Side-chain swaps in a nanobody modelled against Rap guanine nucleotide exchange factor 5

The target was the N-terminal Ras-GEF domain of human Rap guanine nucleotide exchange factor 5.

Target sequence: DRYVVVSGTPEKILEHLLNDLHLEEVQDKETETLLDDFLLTYTVFMTTDDLCQALLRHYSAKKYQGKEENSDVPRRKRKVLHLVSQWIALYKDWLPEDEHSKMFLKTIYRNVLDDVYEYPILEKELKEFQKILG

Starting nanobody, numbered sequentially rather than by an antibody scheme: EVQLVESGGGVVQPGGSLRLSCAASGFAFSRSSMYWYRQAAGIERELIASIFFSGVGAYVDSVKGRFTISRDNSENTMYLQMNSLRAEDTGLYYCAKLNSSWRRSPALNLNDLMVWGQGTLVTVSS

The two are predicted to dock like this:
Amino acid sequence: DRYVVVSGTPEKILEHLLNDLHLEEVQDKETETLLDDFLLTYTVFMTTDDLCQALLRHYSAKKYQGKEENSDVPRRKRKVLHLVSQWIALYKDWLPEDEHSKMFLKTIYRNVLDDVYEYPILEKELKEFQKILG
Amino acid sequence: EVQLVESGGGVVQPGGSLRLSCAASGFAFSRSSMYWYRQAAGIERELIASIFFSGVGAYVDSVKGRFTISRDNSENTMYLQMNSLRAEDTGLYYCAKLNSSWRRSPALNLNDLMVWGQGTLVTVSS
């Protein structure tokens, strides 16, 4: 009933966000509010490079901590890409110009290009990335 | 109407402890991330800890290991347990939440996007 998580590394914070992120056709307001809170405040608690590194790790992960392993690897990748899309939209004036985030965006884009052959469901996210980076 | 009411401030000696409370009403507390800020004399309010609605907490380096943020969703209350207090911890402590209309704000400063309580004073002196 009462639950307290008293510390969070970038990896742990993202783990919780990704677990709670829903990508159904009907948008979940609670999840979007959580994402807004995180993206607006993260620089107080971590560097942009910390966030980039944690996002790449979660994109490549085969298994959720605290969740039953299943064949939902593409769903995790989609969740990471959704977060990245919102991140770019929020900070479009500076995020693509920062050297760490620029390199991250190039890296994750290349990873998605490679992954779409194995996980065709990612094609939607690939198209969104091409539009944003174009 | 959103209301945030801080309490629990007081005077303590260095090394002492205090527990602050933030009573919240007027919004879905269990679905909101919450924040503690502090303001020393002559300085802007600074974000020192957050607790996301998932229960994950994050802290700035200056309080990490000494302060613990927590929440009780059944009582719509957030807490800040402050241990090993130092003179530089003296200030007004505010609880805050993100304004639901933040996207319509022209402000780029995070502090301008928040809804605040009235603050509770913490004084650390010998």

All structures and outcomes described here were predicted by a model, and none was checked by experiment.

The first trial changed binder methionine 34 to leucine in CDR1 and was predicted to be neutral. Neither side chain made a lasting contact with the target, which probably explained the indifference. The starting sequence remained the working design.

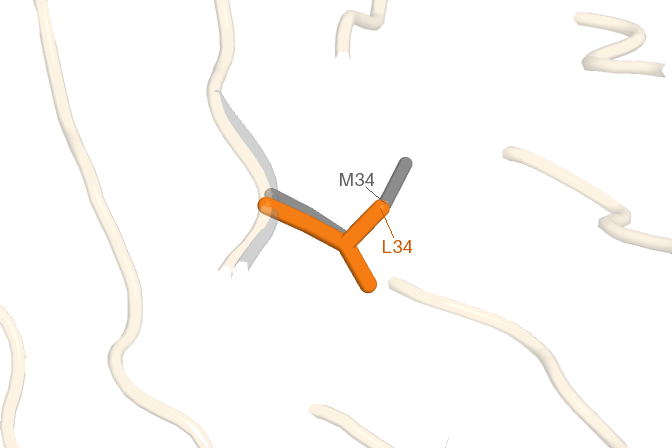
Methionine 34 (gray) to leucine (orange), with no target residue (blue in other close-ups) near enough to draw. The close-ups each come from a single predicted structure, whose polar contacts are dashed; the text follows the consensus of the predictions, so the two can differ.

Swapping valine 56 to proline in CDR2 ranked slightly better and was carried forward. Both residues lay against target Ile13 and His16, while binder Ser54 gained a hydrogen bond to target Asp20. Proline restricts the backbone and may have steadied a useful loop shape.

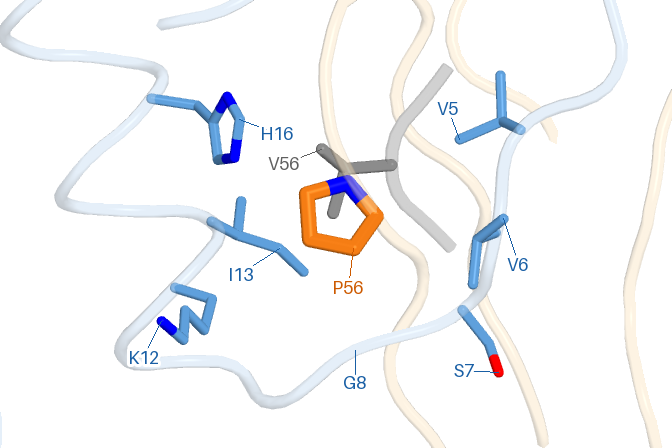
Valine 56 to proline, near target Ser7, Ile13 and His16.

With tyrosine 59 changed to asparagine in CDR2, predicted affinity fell sharply. A hydrogen bond to target Ser7 replaced the ring's packing there, and binder Leu47 and Ser50 lost contact with target Phe45. The small amide apparently could not replace the aromatic surface, and tyrosine was retained.

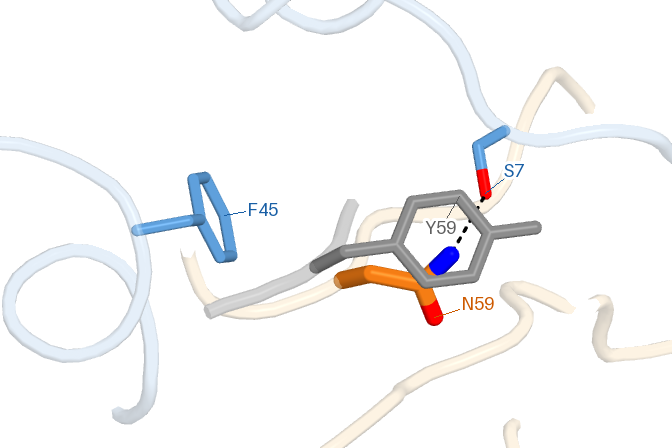
Tyrosine 59 to asparagine, beside target Ser7 and Phe45.

Changing proline 56 to leucine ranked worse than the working design. Leucine still reached target Ile13 and His16, but the hydrogen bond from binder Ser54 to target Asp20 disappeared. This suggested that backbone shape mattered more here than hydrophobic bulk, and proline stayed.

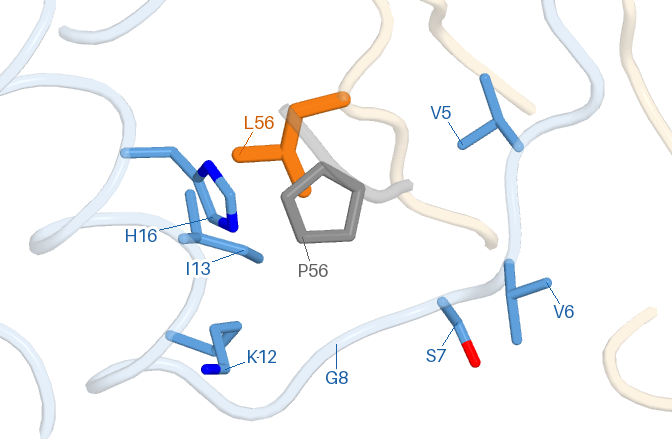
Proline 56 to leucine, near target Ser7, Ile13 and His16.

The swap of leucine 108 to phenylalanine in CDR3 was predicted to be tolerated, without benefit, and was not kept. Leucine only grazed target Leu90, and the ring found no stable partner, as might be expected at the edge of an interface.

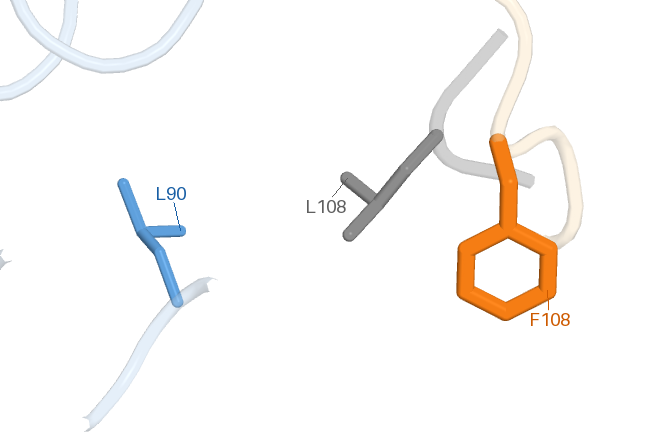
Leucine 108 to phenylalanine, with target Leu90.

Changing leucine 98 to tyrosine in CDR3 was predicted to be severely damaging and was dropped. Leucine had rested against target Asp37 and Leu40, whereas the variant could not be placed reliably on the target. A rigid, larger ring may not have fitted against this helix.

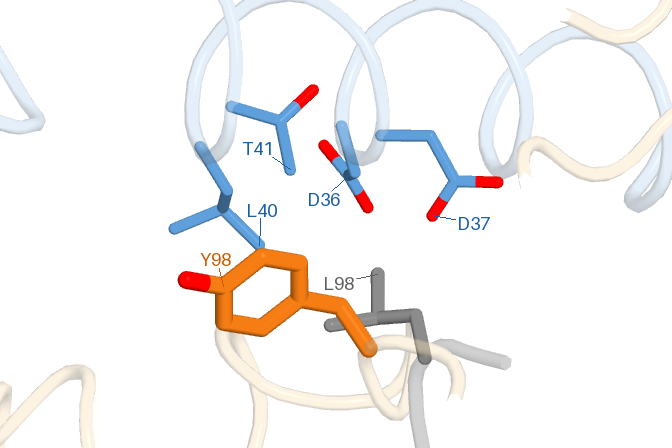
Leucine 98 to tyrosine, near target Asp36, Asp37, Leu40 and Thr41.

The swap of serine 33 to alanine in CDR1 was predicted to be beneficial and entered the working design. Both side chains touched target Asp37, and no new contact accounted for the gain. One possibility was that alanine avoided the cost of burying a hydroxyl without a steady hydrogen-bond partner.

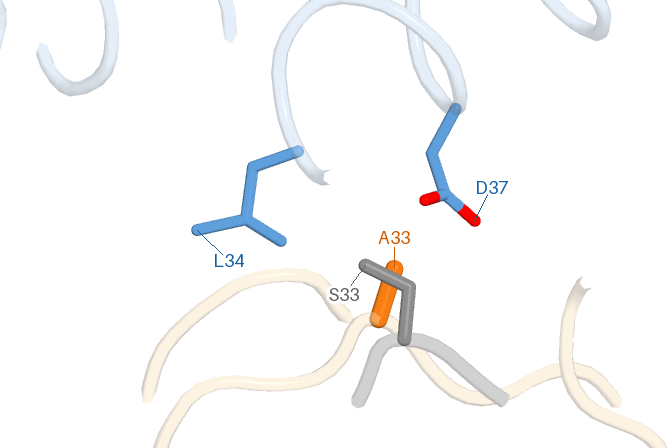
Serine 33 to alanine, beside target Leu34 and Asp37.

Changing phenylalanine 52 to tryptophan in CDR2 left predicted affinity about level. Tryptophan held on to target Ile13, Asp37 and Phe38, exchanged Leu34 for Phe45, and hydrogen-bonded to Thr41. Binder Leu110 and Leu113, however, parted from target Leu40. Gains and losses may have cancelled, and phenylalanine remained.

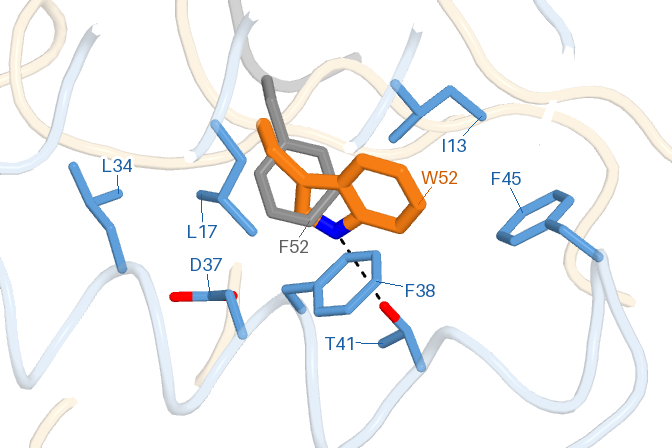
Phenylalanine 52 to tryptophan, among target Ile13, Asp37, Phe38, Thr41 and Phe45.

Swapping alanine 33 to lysine made the nanobody far less likely to bind, by the model. Alanine had sat against target Asp37, but lysine gave no dependable binding arrangement despite its complementary charge. The space was probably too tight for a long side chain, and alanine was kept.

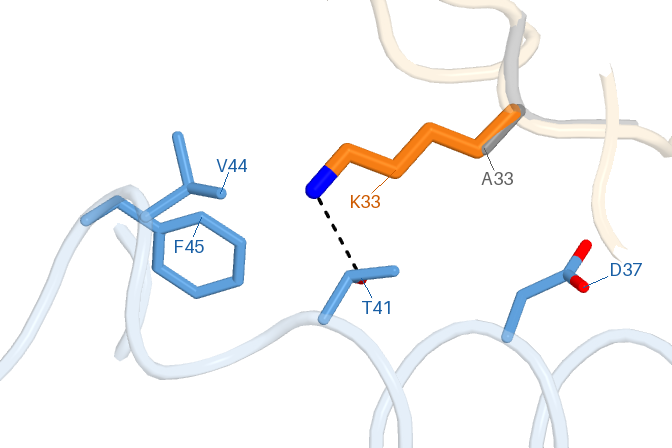
Alanine 33 to lysine, with the earlier binder overlaid on the new pose, near target Asp37, Thr41, Val44 and Phe45.

The change of leucine 108 to arginine ranked worse and was discarded. Leucine had no persistent contact in this working design, and arginine merely brushed target Leu90. Binder Trp102 lost its hold on that residue, while binder Leu110 and Leu113 left target Leu40. The charged group may have disturbed the neighbouring hydrophobic packing.

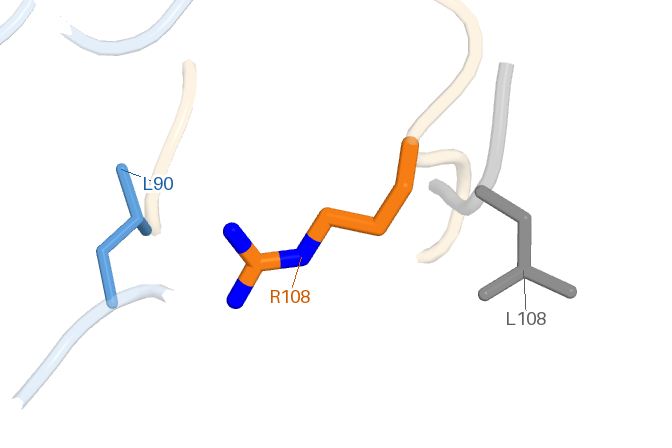
Leucine 108 to arginine, with target Leu90.

When serine 50 was changed to methionine in CDR2, predicted affinity fell, so serine stayed. Methionine added target Thr41 to the existing Phe45 contact, but the nanobody shifted and its Phe52 drew away from target Leu34 and Asp37. The extra bulk seemed to displace the binder.

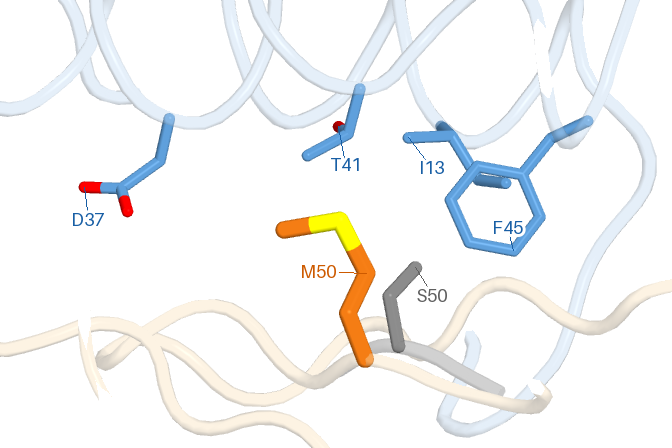
Serine 50 to methionine, near target Ile13, Asp37, Thr41 and Phe45.

Swapping alanine 58 to leucine in CDR2 was predicted to be advantageous and gave the next working design. Alanine had reached only target Phe45, whereas leucine also met Gly8, Thr9, Pro10 and Ile13. The branched side chain probably filled a largely nonpolar space between the target's N-terminal loop and adjoining helices.

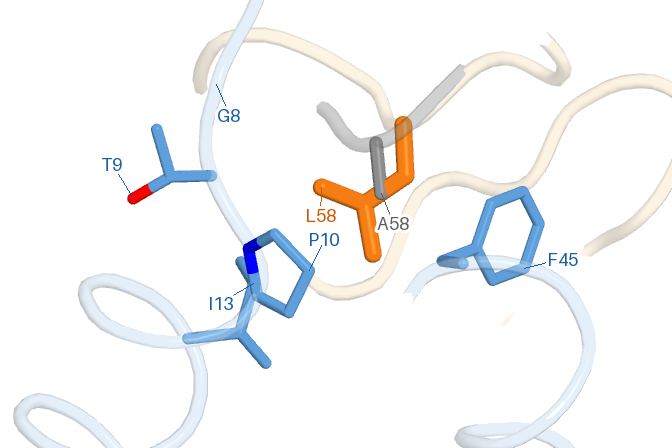
Alanine 58 to leucine, among target Gly8, Thr9, Pro10, Ile13 and Phe45.

Changing phenylalanine 52 to histidine was predicted to be deleterious and was not adopted. Histidine stayed against target Ile13 and Phe38 and hydrogen-bonded to the latter's backbone, but lost Asp37. Binder Leu58 and Tyr59 also slipped from target Gly8 and Ser7, respectively. A smaller, more polar ring apparently suited this mostly hydrophobic patch less than phenylalanine or tryptophan did.

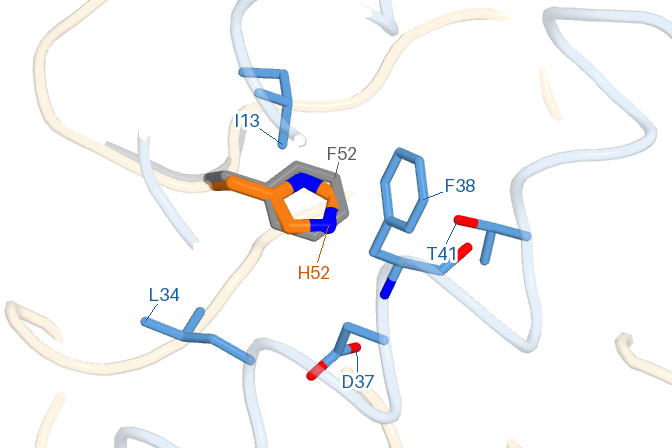
Phenylalanine 52 to histidine, among target Ile13, Asp37 and Phe38.

The swap of phenylalanine 53 to proline in CDR2 ranked about the same and was set aside. Phenylalanine had covered target Ile13, His16, Leu17 and Leu34, of which proline kept only Leu34. Neighbours may have compensated, since binder Phe52 picked up target Leu34 and binder Ser54 met target His16.

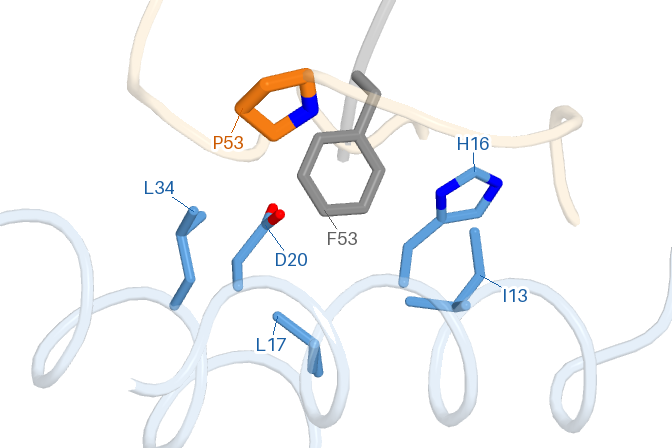
Phenylalanine 53 to proline, near target Ile13, His16, Leu17 and Leu34.

Changing leucine 98 to methionine was predicted to be neutral, leaving the working design unaltered. Methionine preserved the contacts with target Asp37 and Leu40. Being flexible and close to leucine in size, it probably fitted where tyrosine had not.

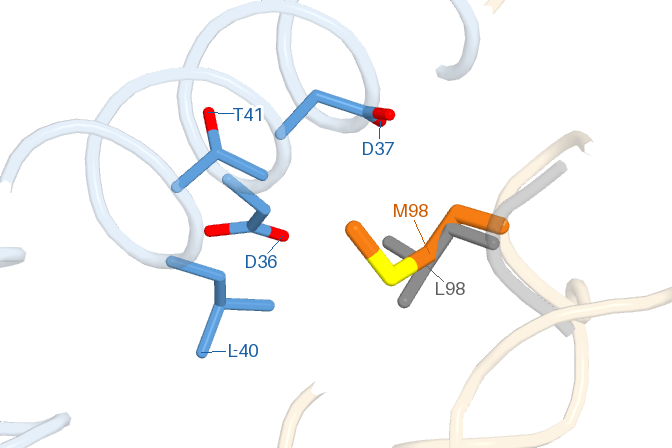
Leucine 98 to methionine, near target Asp36, Asp37, Leu40 and Thr41.

The swap of alanine 33 to arginine ranked far worse and was rejected. Where alanine had fitted against target Asp37, arginine yielded no trustworthy complex. As with lysine, the length of the side chain seemed to outweigh any attraction to the aspartate.

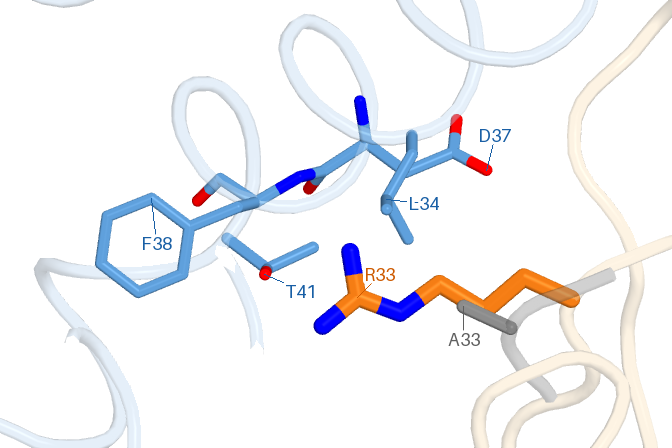
Alanine 33 to arginine, near target Leu34, Asp37, Phe38 and Thr41.

Changing serine 50 to arginine was predicted to be strongly deleterious, and serine was retained. Serine had lain against target Phe45, but the variant's position on the target was too uncertain for contacts to be read. Together with the methionine trial, this suggested limited room, perhaps compounded by placing a charge beside an apolar surface.

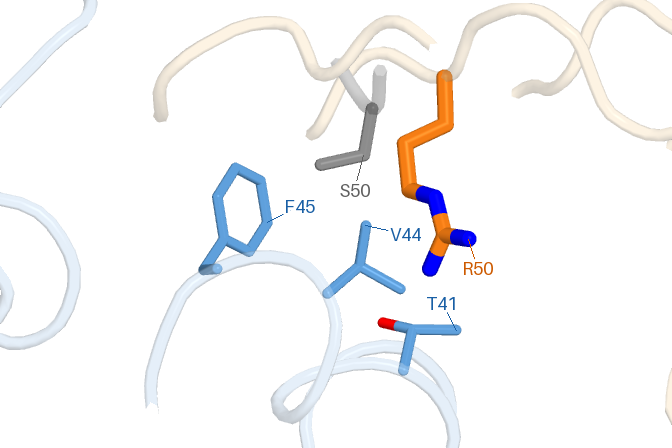
Serine 50 to arginine, near target Thr41, Val44 and Phe45.

The best design overall combined valine 56 to proline, serine 33 to alanine and alanine 58 to leucine. It ranked far better than the start, and its interface was modelled with confidence.

Final sequence: EVQLVESGGGVVQPGGSLRLSCAASGFAFSRSAMYWYRQAAGIERELIASIFFSGPGLYVDSVKGRFTISRDNSENTMYLQMNSLRAEDTGLYYCAKLNSSWRRSPALNLNDLMVWGQGTLVTVSS

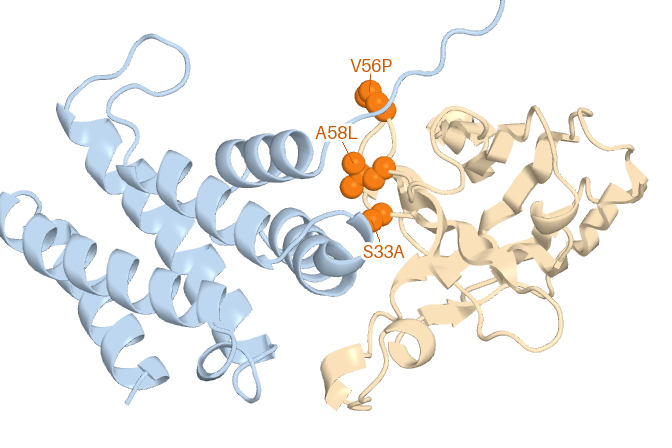
The final complex, with the target pale blue, the binder pale orange, and binder Ala33, Pro56 and Leu58 as orange spheres.

Overall, the predictions favored a largely hydrophobic binding face with a few polar anchors. Binder Phe52 and Leu58 shared target Ile13, framework Leu47 covered target Thr41, Val44 and Phe45, and binder Leu98, Trp102, Leu110 and Leu113 gathered around target Leu40. Binder Tyr35 and the Gly57 backbone hydrogen-bonded to target Asp37 and Gly8, respectively, while binder Arg31 and Arg103 formed salt bridges with target Glu30 and Asp36. These polar anchors were never swapped, so their individual worth remained unknown.

Among the binder positions varied, the model favored small residues at 33 and 50, proline by a slight margin at 56, leucine at 58 and tyrosine at 59. It preferred a large aromatic ring at 52 and leucine or methionine at 98, while accepting proline at 53 and phenylalanine at 108. The predictions argued against long basic side chains at 33, 50 and 108, methionine at 50, leucine at 56, tyrosine at 98, and smaller polar replacements at 52 and 59, even when these offered a new hydrogen bond.